Scientist: The target is an archaeal AAA family ATPase, possibly just one domain of it, and the binder is a nanobody.

Target sequence: MNNLIFLGAKSCGKSKIMDSLCILLIEKGCRLFCFNAQDVIPMEAIAQSRGRYDSILVEASELTDVNIADMADTSIVLVGDIERGGVFAVLYGMYVLLKGRHISGFLINKFRGDDQILKPGLKFLEEKTGVPFLGLIPYVSAEDNFIDILRMSVELDLISKILGVDI

Starting nanobody: QVQLQESGGGLVQAGGSLRLSCAASGSISGIQVMGWYRQAPGKEREQVAGIFSSGVRYYADSVKGRFTISRDNDTVYLQMNSLKPEDTAVYYCAAGLNPAFRTEEDVDYWGQGTQVTVSS

Predicted complex (target, then binder):
Amino acid sequence: MNNLIFLGAKSCGKSKIMDSLCILLIEKGCRLFCFNAQDVIPMEAIAQSRGRYDSILVEASELTDVNIADMADTSIVLVGDIERGGVFAVLYGMYVLLKGRHISGFLINKFRGDDQILKPGLKFLEEKTGVPFLGLIPYVSAEDNFIDILRMSVELDLISKILGVDI
Amino acid sequence: QVQLQESGGGLVQAGGSLRLSCAASGSISGIQVMGWYRQAPGKEREQVAGIFSSGVRYYADSVKGRFTISRDNDTVYLQMNSLKPEDTAVYYCAAGLNPAFRTEEDVDYWGQGTQVTVSS
């Protein structure tokens, strides 16, 4: 069972991303258990989920919750909020602080405007860290559209491969 | 224990509107998603719509653009517009402790159901 932990600054949109990914991956046939580390004791939830689910997605609130990633078959996705500015520096800083843990991807949320401006920074960060970008998610004001936009904005096949789920 | 109480069902002509309500009570702190399933005579129970604690909303393709789910505290609403005879079913409020709200096996709590009948 392969698991993912979503980490990022407060209000970066982790909850919306995780809830939407749960739906999209379930549409692809994954059996997922998704929870927030602040609401559930992660070790108990993981233990109770074994044998029932293919994978676990965890929303972590802060860097102090990263000890969950020390469990086997668990890796980290870092979520950046481009509206706060300096998103590449923030993502790289989190990568450095988490050195020694398995980081499987980056996501950038709340993007506005032309994504071609971001491409050099995306490529530089991938080359410097060896960690792929899994998606560049535009800013979405209407909650009804978020799942559809996420479907077109993230690499669902790559995420499924990271989770060890054949599609 | 969680109790789900539906209201707002009834008879309406095709093209009409209805608003369903579902009030949740009891030990509700662990609920991550609330929503609606429906079951027409002779058919399996199917997902209609859901709303996650994050505010993300989900709709079945058959109701997209016609139905709107919303939440106010412990009450979830389903606004049903442009109703068709095919929408005739018993509508069940449903709640889940896991956002994976795909099948009725993922539902942790059910309401008793409310009948919606759309006449042609």
């Amino acid at each position: 069972m392969n698991n993912l932990i979503f980490l990022g600054a407060k209000s970066c949109g982790k909850s919306k991303i995780m809830d939407s990914l749960c739906i999209l991956l379930i549409e692809k046939g994954c059996r997922l258990f998704c929870f927030n580390a602040q609401d559930v004791i992660p070790m108990e939830a993981i233990a109770q989920s074994r044998g029932r689910y293919d994978s676990i997605l965890v929303e972590a609130s802060e860097l102090t919750d990263v000890n969950i990633a020390d469990m086997a078959d668990t890796s980290i996705v870092l979520v950046g909020d481009i509206e706060r500015g300096g998103v590449f520096a923030v993502l790289y800083g989190m990568y450095v602080l988490l050195k020694g843990r398995h980081i499987s991807g980056f996501l950038i949320n709340k993007f506005r405007g032309d994504d071609q401006i971001l491409k050099p920074g995306l490529k530089f960060l991938e080359e410097k860290t060896g960690v792929p970008f899994l998606g560049l998610i535009p800013y979405v004001s209407a909650e009804d559209n978020f799942i559809d936009i996420l479907r077109m904005s993230v690499e669902l096949d790559l995420i499924s491969k990271i989770l060890g789920v054949d599609i | 224990q969680v109790q789900l109480q539906e209201s707002g069902g009834g008879l309406v002509q095709a093209g009409g509107s209805l608003r369903l309500s579902c009030a949740a009570s009891g030990s509700i702190s662990g609920i991550q998603v609330m929503g609606w399933y429906r079951q027409a005579p002779g058919k399996e129970r199917e997902q209609v719509a859901g709303i996650f604690s994050s505010g993300v909303r989900y709709y079945a393709d058959s109701v997209k653009g016609r139905f709107t789910i919303s939440r106010d505290n412990d009450t979830v609403y389903l606004q049903m517009n442009s109703l068709k005879p095919e929408d005739t079913a018993v509508y069940y409020c449903a709640a889940g402790l896991n956002p994976a709200f795909r099948t009725e096996e993922d539902v942790d709590y059910w309401g008793q159901g409310t009948q919606v009948t759309v006449s042609s």

What is the site like?

Colleague: It spans a helical stretch from target S15 to E27, a strand from L32 to N36, loop residues R52 and Y53, and a helical patch from E143 to D148. Numbering is sequential along each chain, with no antibody scheme. All structures here are computed, and each effect comes from comparing predicted interfaces, not from measurement.

Scientist: The first trial is V56->N. True or false: the binder no longer binds as well as the running best, our starting design.

Colleague: True, it is predicted to bind far less well. Binder V56, in CDR2, rests against target K16 and I147, whereas the asparagine variant has no reliable placement. A polar amide probably suits that nonpolar contact poorly, and valine stays.

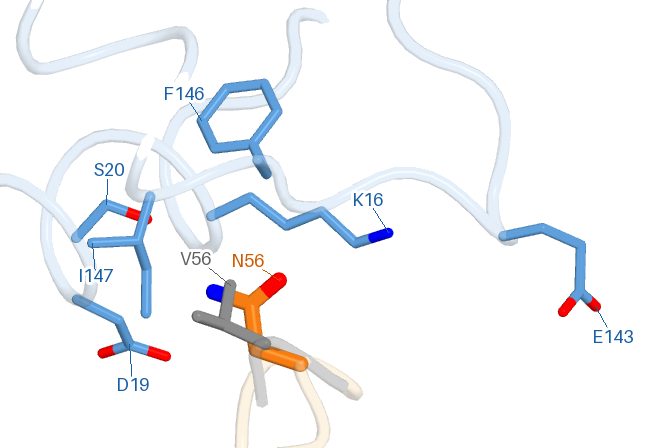
V56->N near target K16, D19 and I147, with the old side chain gray, the new one orange and target residues blue. Each close-up shows one of several predicted models, with close polar atoms joined by dashes; the text counts only contacts that most of the models share.

Scientist: Does the P99->V variant outperform the running best at binding?

Colleague: No, they are predicted to perform alike. In the binder's CDR3, proline lies against target C34, and valine reaches target D19 and C22 as well. Touching more of the surface brings no clear benefit here, so proline remains.

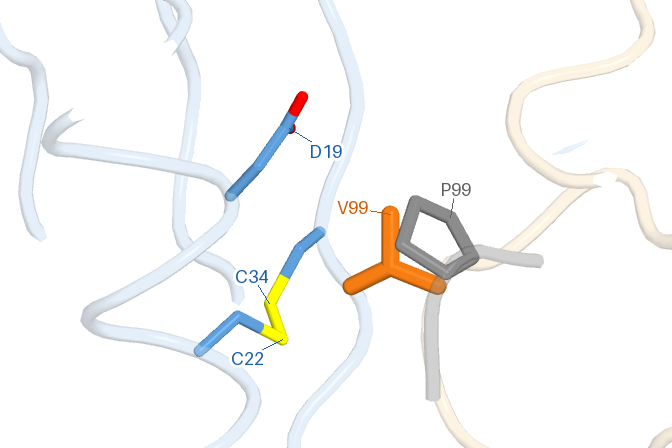
P99->V beside target D19, C22 and C34.

Scientist: True or false: the P99->S variant would outperform the running best.

Colleague: True, it is expected to bind better, and the mutation is carried forward. Serine keeps the contact with target C34, adds a backbone-to-backbone hydrogen bond with it, and hydrogen-bonds to target D19. Binder Q32 also gains a hydrogen bond to the backbone of target N36, and binder A100 meets target L32. Replacing proline frees a backbone NH, but valine does that too, so serine's small size and hydroxyl are the likelier advantage.

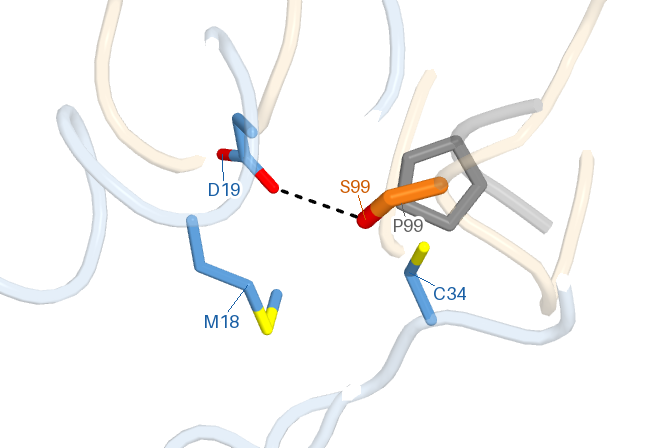
P99->S beside target M18, D19 and C34.

Scientist: Does F52->I strengthen how the binder holds onto the target?

Colleague: No, predicted binding gets much weaker. The binder's CDR2 phenylalanine lies across target D19 and I23, while isoleucine reaches only D19. A new contact between binder A100 and target C34 does not compensate. The broad ring seems necessary to span this part of the helix, and it stays.

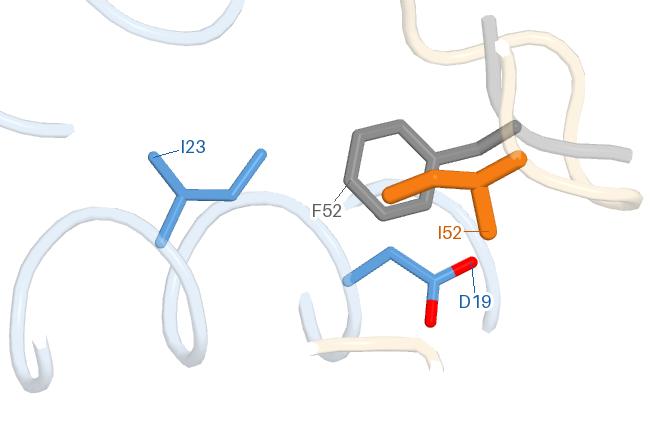
F52->I with target D19 and I23.

Scientist: Is the S54->R variant a stronger binder than the running best?

Colleague: No, it is modelled as far weaker and is dropped. Binder S54, in CDR2, sits against target S15 and K16 and hydrogen-bonds to D19. With arginine, no dependable binding arrangement emerges. Its long, positive side chain may be too bulky here, and poorly matched to the neighboring target lysine.

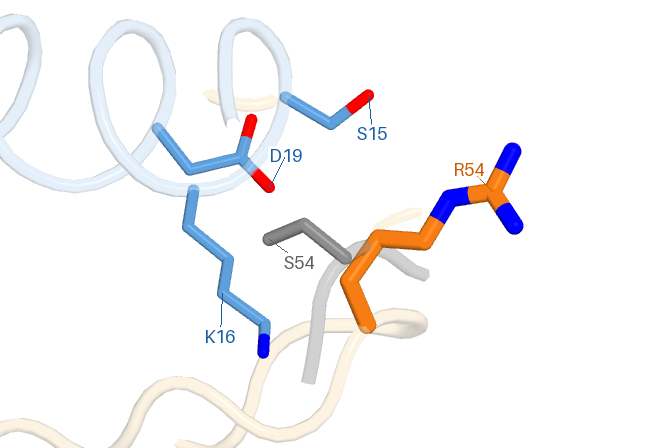
S54->R with target S15, K16 and D19.

Scientist: True or false: with L97->N, the binder no longer binds as well as the running best.

Colleague: False; it is predicted to bind about as well. Either side chain at this CDR3 position only grazes target F33, C34 and F35, which may explain why polarity matters little. Binder R102 gains a salt bridge to target E27 without a clear overall benefit, so leucine is retained.

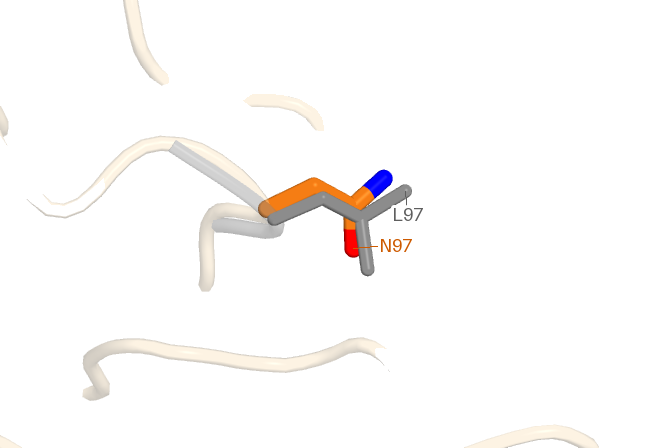
L97->N, with no target residue close enough to be drawn.

Scientist: Does the S54->T variant outperform the running best?

Colleague: No, it underperforms by a wide margin in the prediction. Threonine keeps a hydroxyl, yet serine's fit against target S15, K16 and D19 gives way to an uncertain placement of the binder. Together with the arginine trial, this suggests a space too tight for even an added methyl group. Serine stays.

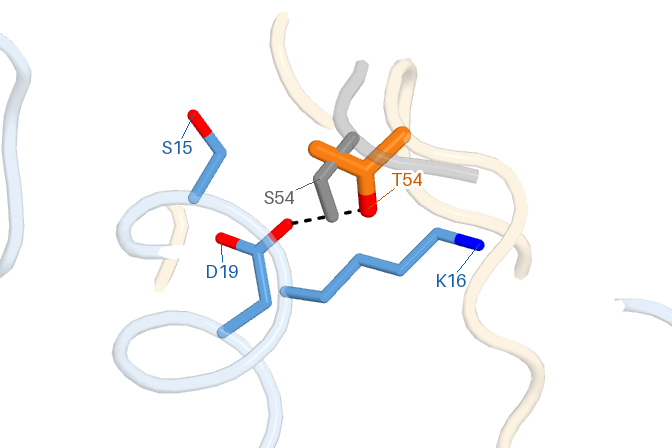
S54->T beside target S15, K16 and D19.

Scientist: True or false: the R102->K variant would outperform the running best in binding the target.

Colleague: False, the two are expected to tie. Arginine and lysine both lean on target I26 from CDR3. Each offers a long hydrocarbon stem with a positive tip, which plausibly makes them interchangeable in this design. The running best keeps arginine.

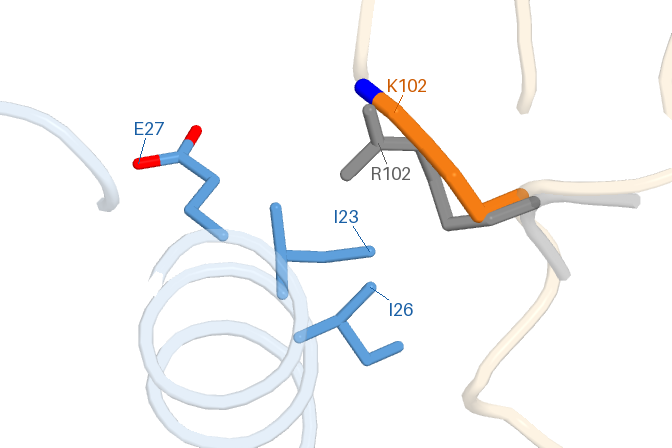
R102->K near target I23, I26 and E27.

Scientist: Does R57->Y strengthen the binder's hold?

Colleague: No, computed binding stays roughly where it was. Binder R57, in CDR2, forms salt bridges with target E143 and D144. Tyrosine instead rests against target N145 and hydrogen-bonds to it through its own backbone, while binder Q32 loses its bond to the backbone of target N36. The gains and losses appear to cancel, and the mutation is not kept.

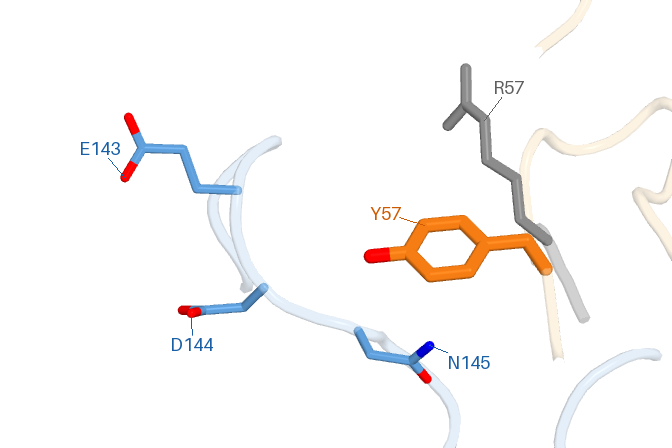
R57->Y with target E143, D144 and N145.

Scientist: Is the A100->G variant a stronger binder than the running best?

Colleague: Yes, it is predicted to be stronger, and glycine joins S99 in the running best. Alanine at this CDR3 position presses against target I26 and L32, whereas glycine only brushes target C22, I26 and C34. The contacts alone do not explain the gain. Perhaps losing the methyl group relieves crowding, or glycine's flexible backbone lets the loop settle more comfortably.

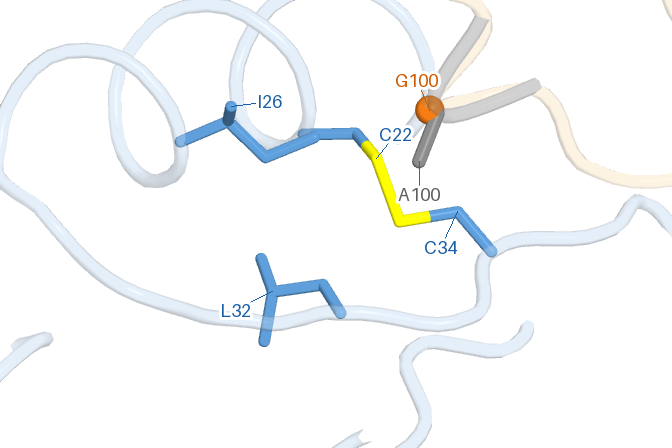
A100->G among target C22, I26, L32 and C34.

Scientist: True or false: with F52->I, now alongside G100, the binder no longer binds as well as the running best.

Colleague: True, its modelled binding is much poorer. Isoleucine again keeps target D19 and misses I23. In addition, binder Y58 loses contact with target I147, and binder R102 with target I23. The preference for phenylalanine survives the CDR3 change, so the ring remains.

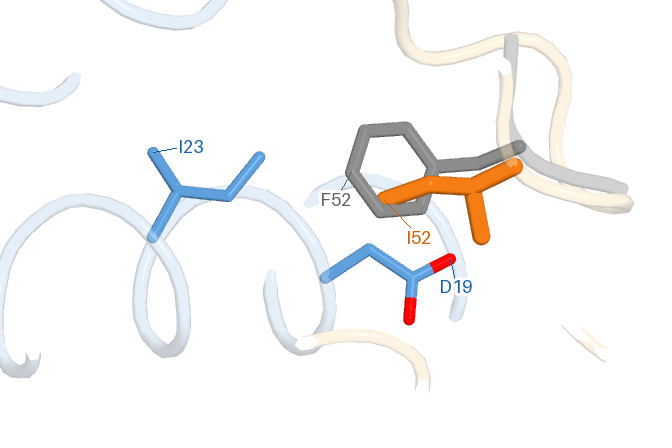
F52->I beside target D19 and I23.

Scientist: Does the N98->I variant outperform the running best at binding?

Colleague: No, it is predicted to fall far short, so asparagine stays. Binder N98, in CDR3, hydrogen-bonds to the backbone of target L32 and C34 and to target Y53, while lying against F33. Isoleucine touches target F33 and Y53, but its side chain cannot hydrogen-bond. Binder Q32 also loses its contact with target F35 and its bond to the N36 backbone, and binder D106 loses a salt bridge to target R52. The amide probably anchors the loop along the strand.

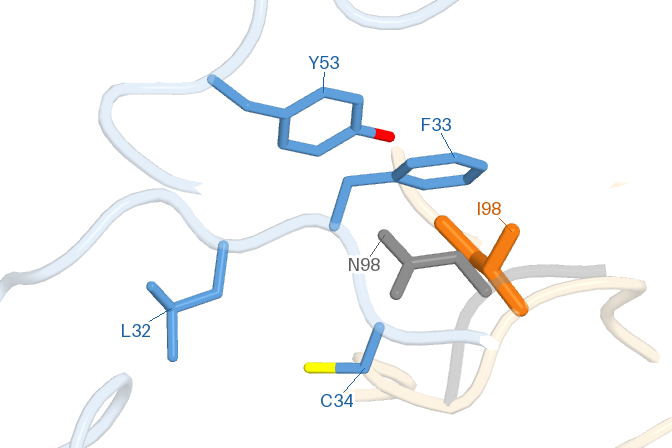
N98->I with target L32, F33, C34 and Y53.

Scientist: True or false: the F52->D variant would outperform the running best.

Colleague: False, it is expected to bind far worse and is set aside. The binder has no convincing position on the target. Aspartate removes the ring that covers target D19 and I23 and would put a negative charge near D19, so lost packing and repulsion may both contribute.

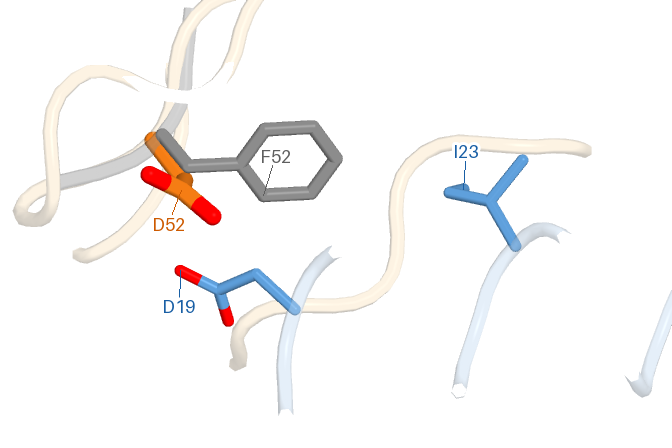
F52->D laid onto the earlier design's pose, with target D19 and I23.

Scientist: Does G100->L strengthen how the binder holds on?

Colleague: No, predicted binding gets weaker. Leucine makes fuller contact than glycine, reaching target F33, C34 and Y53. However, binder N98 loses its bond to the backbone of target L32, and binder Q32 loses both its contact with target F35 and its bond to the N36 backbone. Bulk here seems to disturb the neighbors, consistent with glycine also beating alanine. Glycine stays.

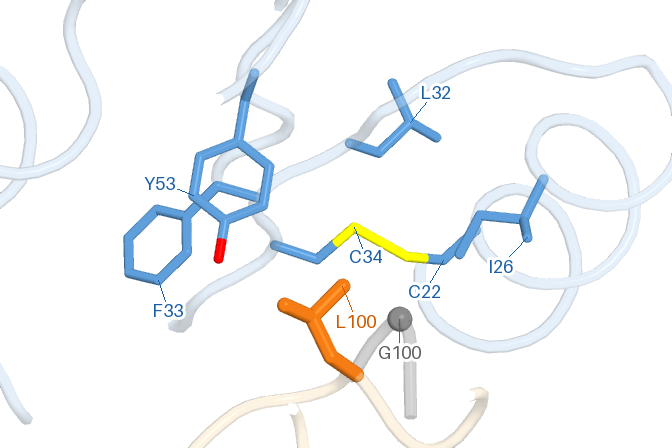
G100->L among target C22, I26, L32, F33, C34 and Y53.

Scientist: Is the F101->M variant a stronger binder than the running best?

Colleague: Yes, it is computed to be stronger, and methionine is carried forward. Neither residue at this CDR3 position touches the target consistently. Binder R102 even loses contact with target I26, and binder D106 loses a hydrogen bond to target Y53. The contacts leave this gain unexplained, though an effect on loop shape is possible.

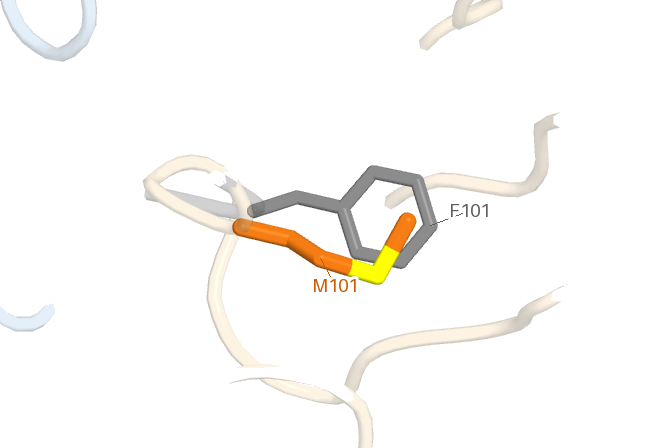
F101->M, with no target residue near enough to be drawn.

Scientist: True or false: with G55->I, the binder no longer binds as well as the running best.

Colleague: True, it is predicted to bind far less well. Binder G55, in CDR2, just skims target E143, and the isoleucine variant cannot be placed with confidence. The loop may need glycine's small size or its unusual backbone angles, and glycine is retained.

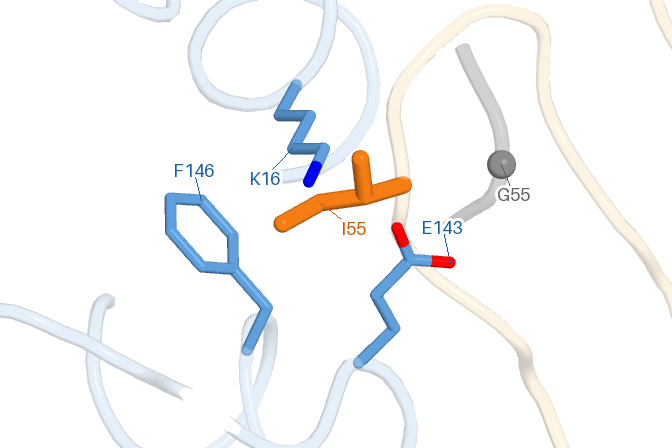
G55->I laid onto the earlier design's pose, with target K16, E143 and F146.

Scientist: Does the R102->F variant outperform the running best?

Colleague: No, its predicted binding is much worse, so arginine stays. Binder R102 now rests on target I23 and forms a salt bridge with E27. Phenylalanine contacts target I23 and I26 but cannot pair with the acid. Given the earlier tie with lysine, a flexible, positive side chain seems to suit this spot better than a rigid ring.

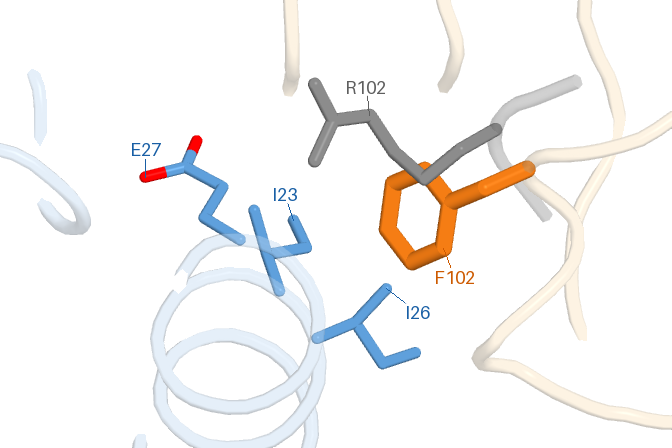
R102->F near target I23, I26 and E27.

Scientist: Which design comes out best overall?

Colleague: The one carrying P99->S, A100->G and F101->M, all in CDR3. It is predicted to bind far better than the start, with a confidently modelled interface.

Final nanobody: QVQLQESGGGLVQAGGSLRLSCAASGSISGIQVMGWYRQAPGKEREQVAGIFSSGVRYYADSVKGRFTISRDNDTVYLQMNSLKPEDTAVYYCAAGLNSGMRTEEDVDYWGQGTQVTVSS

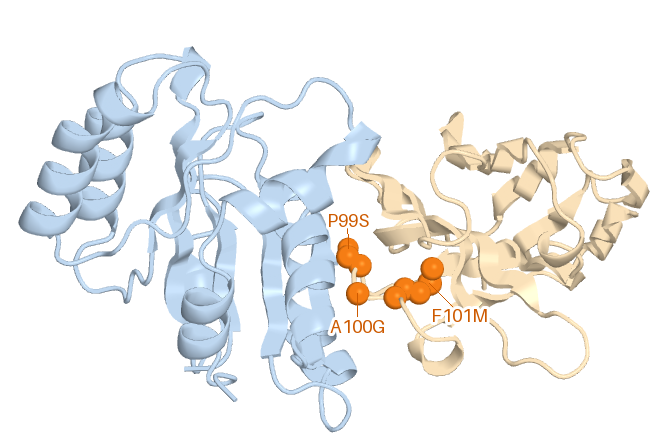
The whole final complex, with the target pale blue, the binder pale orange and side chains that differ from the start as orange spheres.

Scientist: What does this target want from a binder?

Colleague: Along the target strand, the predictions favor hydrogen bonding: binder N98 to the backbone of target L32 and C34, binder Q32 to target N36, and binder S99 to the backbone of target C34 as well as to D19 on the helix. In CDR3 they also prefer glycine at 100, methionine over phenylalanine at 101, and a long, positive side chain at 102, near target I23 and E27.

Against the helices, they favor the binder's original CDR2: an aromatic ring at 52 across target D19 and I23, a small serine at 54, glycine at 55, and nonpolar valine at 56 against target K16 and I147. Binder R57 and framework K64 pair with target D144 and D148, respectively, although binder position 57 tolerates tyrosine.

The predictions argue against adding bulk at binder positions 54, 55 or 100, removing the ring at 52, making 56 polar, or trading the polar groups at 98 and 102 for hydrophobic contact alone.